# Substitutions in an antibody Fv against bacterial GDP-mannose pyrophosphatase

The target is a bacterial GDP-mannose pyrophosphatase: MSDCRVFQVRRDWSVNPLTNLEHDFYCIEAPDWINIIPLTANEEVVMIEQYRHGIEEVTLEIPGGMVDRNETPKEAAPREMFEETGYRAARIVQLGKTRPNPAIQNNWIHTFLARDVRFESEPVFDGTEQTIVRLVPLAQVPALIANGTITHSLVVVAFHWLSLYKEGLIPVS

The starting Fv, numbered sequentially along each chain: VH: QVQLKQSDAELVKPGASVKISCKASGYTFTRYFIHWVKQKPEQGLDWIGYILPGNGITKYNEKFKDKVTLTADKSSSTASMHLNSLTSEDSAVYFCKRELAEFYYWGQGTTLTVSS VL: DILMTQSHKFMSTSVGDRVSITCKASQDVSAFLAWYQQKPGRSPKVLIYSAISRATGVPDRFTGSGSGTDFTLTISNVQSEDLTDYFCQQDYRYPFTFGVGTKLELK

None of these binders has been made or tested, so all structures and binding effects are predictions.

## Variant 1: light serine 50 to glutamate

Computationally, this variant binds far less well than the starting design, our initial reference. Light Ser50 in CDR-L2 sits against target Ala90 and Arg91. Glutamate might seem a natural partner for that arginine, but the variant has no reliably modelled binding position. Perhaps the spot is too tight for a longer, charged side chain.

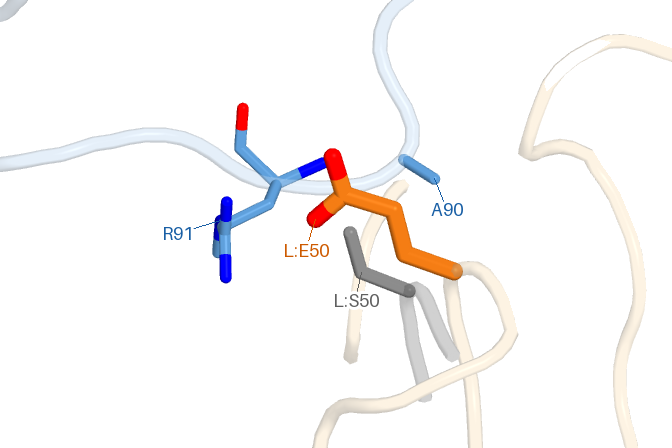
Light serine 50 to glutamate, with the old side chain in gray, the new one in orange, and target Ala90 and Arg91 in blue. In every panel, a dashed line is a polar contact in that particular model; the discussion ignores those that don't recur across predictions.

## Variant 2: light phenylalanine 32 to leucine

The predicted interaction is essentially unaffected, so the reference stays. Light Phe32 in CDR-L1 covers target Arg88, Ala89, Ala90 and Arg118, while leucine keeps only Arg118. Shifts elsewhere, including a new hydrogen bond from heavy Tyr50 to target Glu120, may offset the lost packing.

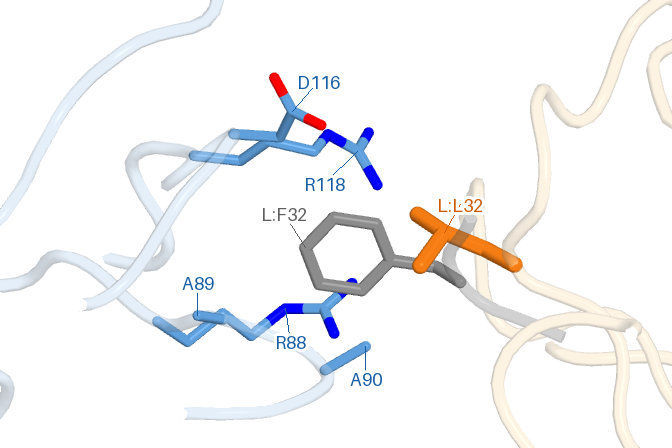
Light phenylalanine 32 to leucine, beside target Arg88, Ala89, Ala90 and Arg118.

## Variant 3: heavy leucine 52 to alanine

The computed effect on binding is strongly detrimental. Heavy Leu52 in CDR-H2 rests on target Val124, and with alanine the Fv cannot be placed confidently. A methyl group is probably too short to maintain this hydrophobic contact.

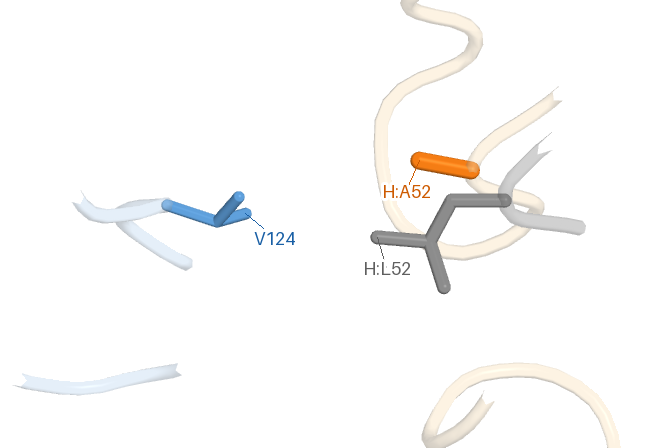
Heavy leucine 52 to alanine, beside target Val124.

## Variant 4: light tyrosine 92 to histidine

Predicted affinity turns out much lower. Light Tyr92 in CDR-L3 lies against target Arg118 and hydrogen-bonds to it through its own backbone. Histidine keeps both interactions and adds a hydrogen bond to the same arginine, so the contacts do not explain the loss.

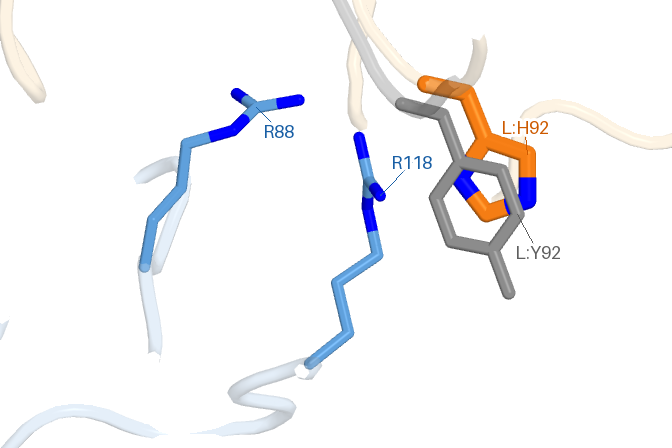
Light tyrosine 92 to histidine, with target Arg88 and Arg118.

## Variant 5: heavy phenylalanine 33 to tryptophan, leucine 100 to threonine and phenylalanine 103 to leucine; light alanine 31 to aspartate

Modelled recognition of the target is far poorer than in the reference. There, heavy Phe33 meets target Phe82, heavy Leu100 lies on target Pro78 and Arg79, and heavy Phe103 covers target Lys74 and Glu75. Light Ala31 only grazes target Ala90.

No dependable complex emerges for the variant. Disrupted packing along the target helix is a plausible cause, but no single substitution can be blamed.

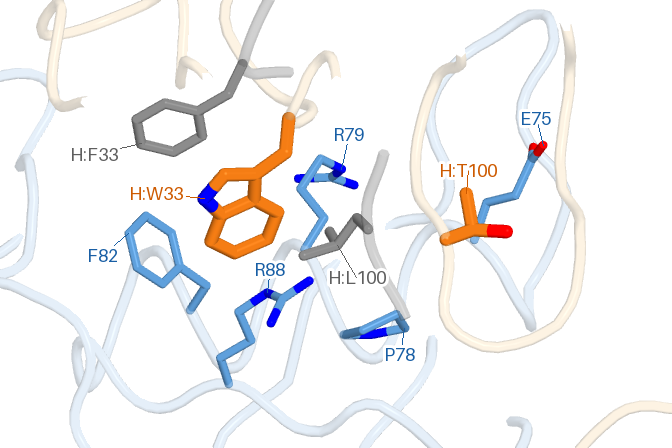
Heavy phenylalanine 33 to tryptophan and leucine 100 to threonine, with target Pro78, Arg79 and Phe82.

## Variant 6: heavy arginine 31 to histidine; light tyrosine 92 to glutamate and phenylalanine 96 to valine

This Fv is computed to bind much less favorably than the reference. Heavy Arg31 in CDR-H1 forms salt bridges with target Asp68, Glu80 and Glu83, despite lying against target Arg79. Light Tyr92 contacts target Arg118, and light Phe96 brushes target Arg88.

The new contacts are too uncertain to read. Histidine, shorter and mostly neutral, probably serves the acidic cluster poorly, though losing light Tyr92 could matter as much.

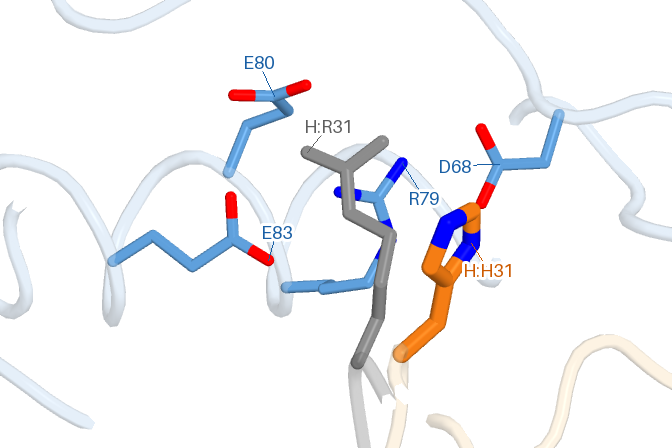
Heavy arginine 31 to histidine, overlaid on the reference pose, with target Asp68, Arg79, Glu80 and Glu83.

## Variant 7: heavy threonine 28 to proline and phenylalanine 33 to valine; light serine 53 to asparagine

The predicted interaction benefits, and this variant becomes the reference. In CDR-H1, heavy Pro28 trades threonine's hydrogen bond to target Asp68 for packing against target Asp68 and Glu71. Heavy Val33 gives up the contact with target Phe82, while light Asn53 hydrogen-bonds to target Arg91 as serine does. Heavy Glu102 also gains a hydrogen bond to the backbone of target Ile92.

Proline may help by stiffening its loop, but the gain belongs to the set.

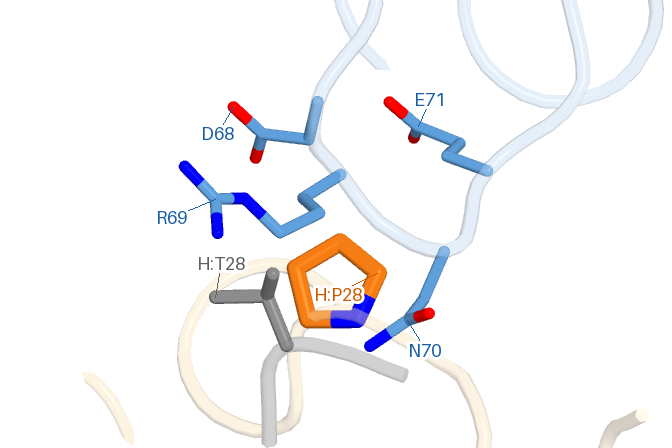
Heavy threonine 28 to proline, beside target Asp68, Arg69, Asn70 and Glu71.

## Variant 8: heavy glutamate 102 to tryptophan

The expected effect on binding is severely detrimental. Heavy Glu102 in CDR-H3 forms a salt bridge with target Lys74, besides its bond to the target Ile92 backbone. Tryptophan yields no trustworthy pose, which could reflect the missing charge, the added bulk or both.

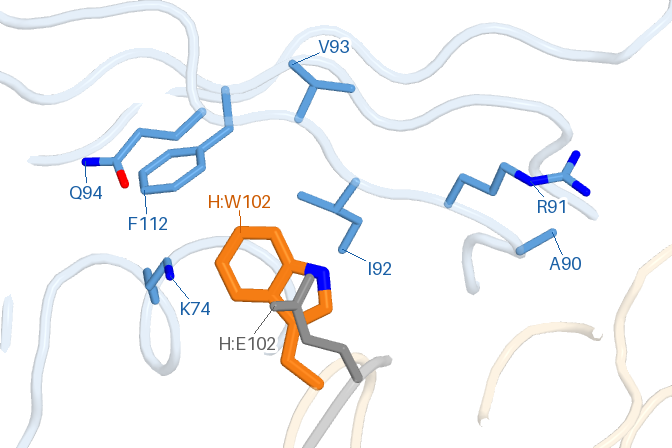
Heavy glutamate 102 to tryptophan, with target residues including Lys74, Arg91 and Ile92.

## Variant 9: heavy arginine 31 to asparagine; light asparagine 53 to aspartate and phenylalanine 96 to methionine

Computed affinity comes out far lower, and the Fv's placement is uncertain. Asparagine cannot reproduce the salt bridges from heavy Arg31 to target Asp68, Glu80 and Glu83, which is a likely cause. However, the light substitutions also alter a hydrogen-bond partner of target Arg91 and a marginal contact with target Arg88.

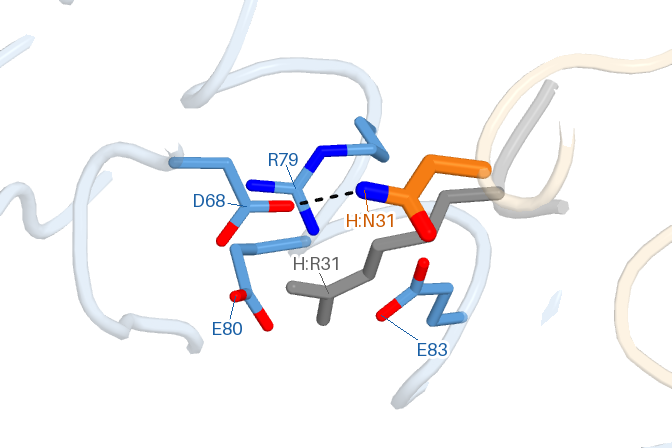
Heavy arginine 31 to asparagine, with target Asp68, Arg79, Glu80 and Glu83.

## Variant 10: heavy tyrosine 32 to phenylalanine; light phenylalanine 32 to tryptophan, tyrosine 92 to proline and proline 95 to glycine

Predicted recognition falls far below the reference, with no reliable complex to inspect. Heavy Phe32 lacks the hydroxyl that lets tyrosine hydrogen-bond to target Glu71 and the target Glu75 backbone. Light Trp32 adds bulk near target Arg88, and light Pro92 removes the aromatic ring beside target Arg118. Light Pro95 has no steady target contact, but glycine there may loosen CDR-L3. Any of these could contribute.

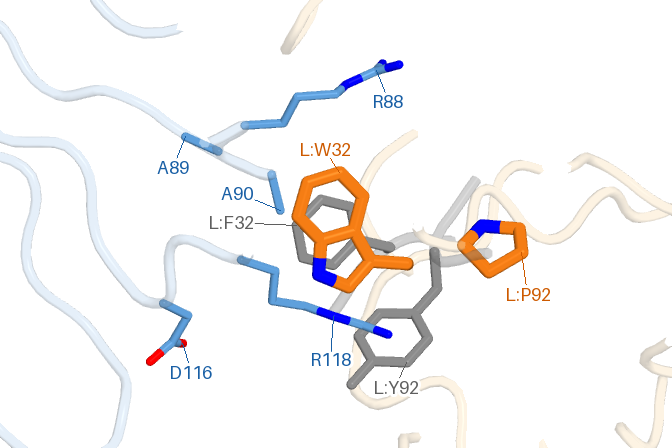
Light phenylalanine 32 to tryptophan and tyrosine 92 to proline, with target Arg88, Ala89, Ala90 and Arg118.

## Variant 11: heavy tyrosine 32 to lysine and alanine 101 to tyrosine; light arginine 93 to glutamine and tyrosine 94 to arginine

Computationally, this variant binds less well than the reference. Heavy Lys32 replaces tyrosine's hydrogen bonds with a salt bridge to target Glu71, but puts positive charge near target Arg79. Heavy Tyr101 keeps alanine's contact with target Pro78 and reaches target Ala89 and Ile92. Light Gln93 removes a like charge near target Arg118, and light Arg94 forms a salt bridge with target Glu120, tyrosine's hydrogen-bond partner.

Meanwhile, heavy Leu100 shifts from target Arg79 to Glu75, and heavy Glu102 loses its bond to target Ile92. These losses and the new repulsion may outweigh the gains.

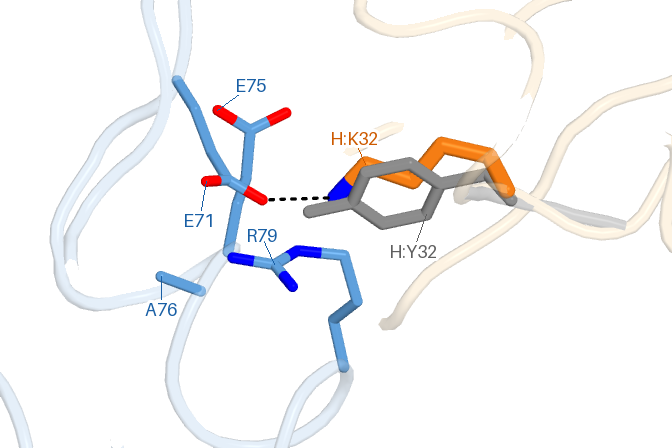
Heavy tyrosine 32 to lysine, with target Glu71, Glu75, Ala76 and Arg79.

## Variant 12: light alanine 31 to asparagine

The modelled interaction improves, making this the new reference. Light Asn31 in CDR-L1 stays peripheral, skimming target Asp116 as well as Ala90, so local contacts explain little.

Farther away, heavy Tyr50 and Leu52 gain packing against target Val124 and Phe125 respectively, and heavy Asn55 bonds to the target Val124 backbone. Light Tyr94 loses its hydrogen bond to target Glu120. A closer fit of CDR-H2 may account for the benefit.

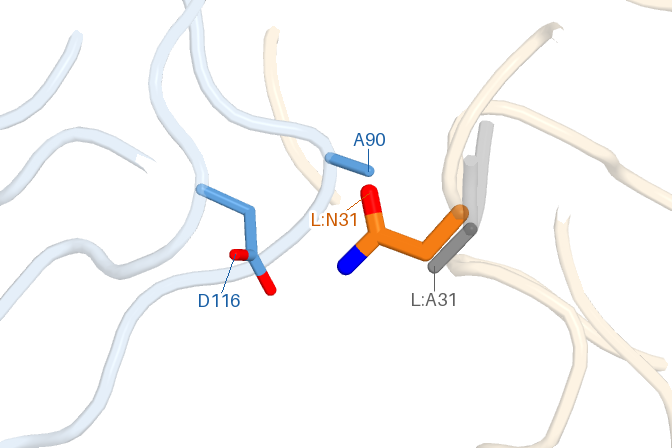
Light alanine 31 to asparagine, near target Ala90 and Asp116.

## Variant 13: heavy tyrosine 32 to isoleucine

The predicted effect is highly detrimental, and no convincing pose remains. Heavy Tyr32 lies against target Glu71 and Arg79 while hydrogen-bonding to target Glu71 and the Glu75 backbone. Isoleucine has neither ring nor hydroxyl. This substitution stands alone, so it points to the tyrosine's importance, though it cannot separate those two features.

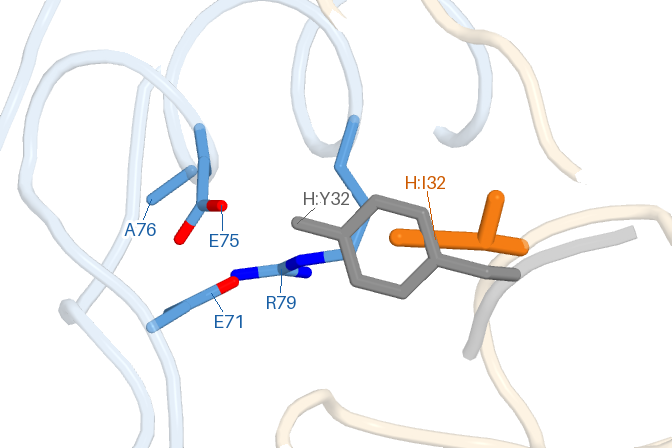
Heavy tyrosine 32 to isoleucine, with target Glu71, Glu75, Ala76 and Arg79.

## Variant 14: heavy glycine 26 to asparagine and tyrosine 50 to arginine; light arginine 93 to phenylalanine and phenylalanine 96 to isoleucine

Computed recognition improves over the reference, and these substitutions are kept. Heavy Arg50 in CDR-H2 exchanges tyrosine's packing against target Val124 for a salt bridge with target Glu120. Light Phe93 removes the positive charge beside target Arg118 while hardly touching it. Heavy Asn26, like glycine, only grazes target Asn70, and light Ile96 loses a faint contact with target Arg88.

Elsewhere, light Asp91 gains a salt bridge with target Arg88, and light Tyr94 regains its bond to target Glu120. Heavy Leu52, Asn55 and Lys59 lose contacts with target Phe125, Val124 and Glu122 respectively. Better charge matching is a reasonable explanation, although no substitution is isolated.

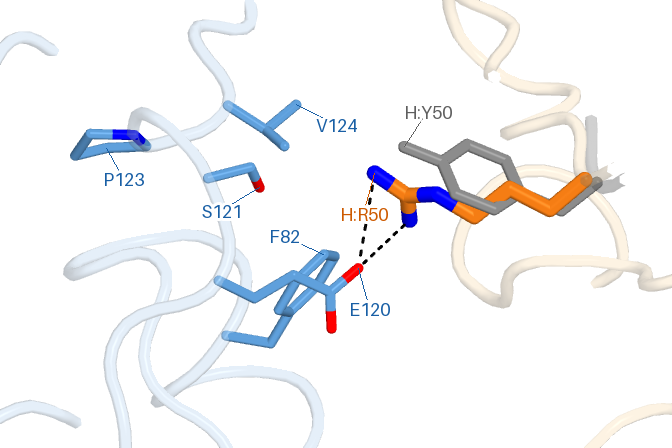
Heavy tyrosine 50 to arginine, with target Phe82, Glu120 and Val124.

## What this target wants from a binder

Variant 14, which carries forward the substitutions of variants 7 and 12, is the best overall and is predicted to bind far better than the start.

Its sequence: VH: QVQLKQSDAELVKPGASVKISCKASNYPFTRYVIHWVKQKPEQGLDWIGRILPGNGITKYNEKFKDKVTLTADKSSSTASMHLNSLTSEDSAVYFCKRELAEFYYWGQGTTLTVSS VL: DILMTQSHKFMSTSVGDRVSITCKASQDVSNFLAWYQQKPGRSPKVLIYSAINRATGVPDRFTGSGSGTDFTLTISNVQSEDLTDYFCQQDYFYPITFGVGTKLELK

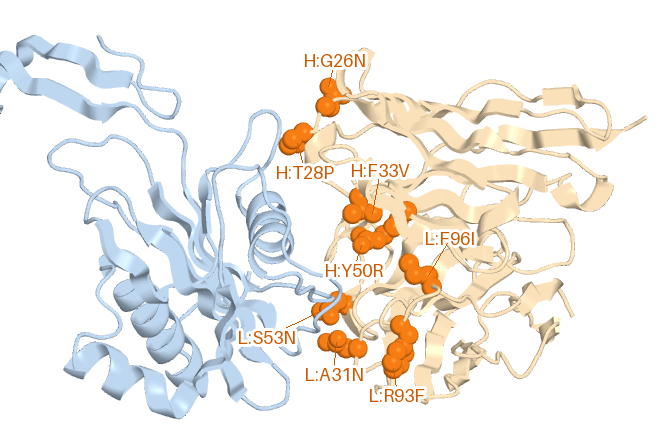
The final complex, with the target in pale blue, the Fv in pale orange and side chains that differ from the start as orange spheres.

Around the target helix and its preceding loop, the predictions favor heavy Arg31 at the acidic cluster, heavy Tyr32 against target Glu71 and Arg79, and heavy Glu102 beside target Lys74. The best design also retains hydrophobic packing from heavy Leu100 and Phe103, and a salt bridge from heavy Arg98 to target Glu75.

On the other target loops, they favor hydrophobic heavy Leu52 on target Val124, small light Ser50 by target Ala90 and Arg91, and light Tyr92 on target Arg118. Asparagine is preferred to alanine at light 31. Proline at heavy 28, a positive charge at heavy 50 and a neutral residue at light 93 are supported only in combinations.

The predictions argue against trimming heavy Leu52 to alanine, putting glutamate at light 50, swapping heavy Glu102 for a bulky aromatic, or replacing heavy Tyr32, light Tyr92 or, less certainly, heavy Arg31. An extra hydrogen bond or salt bridge does not by itself mean better predicted binding.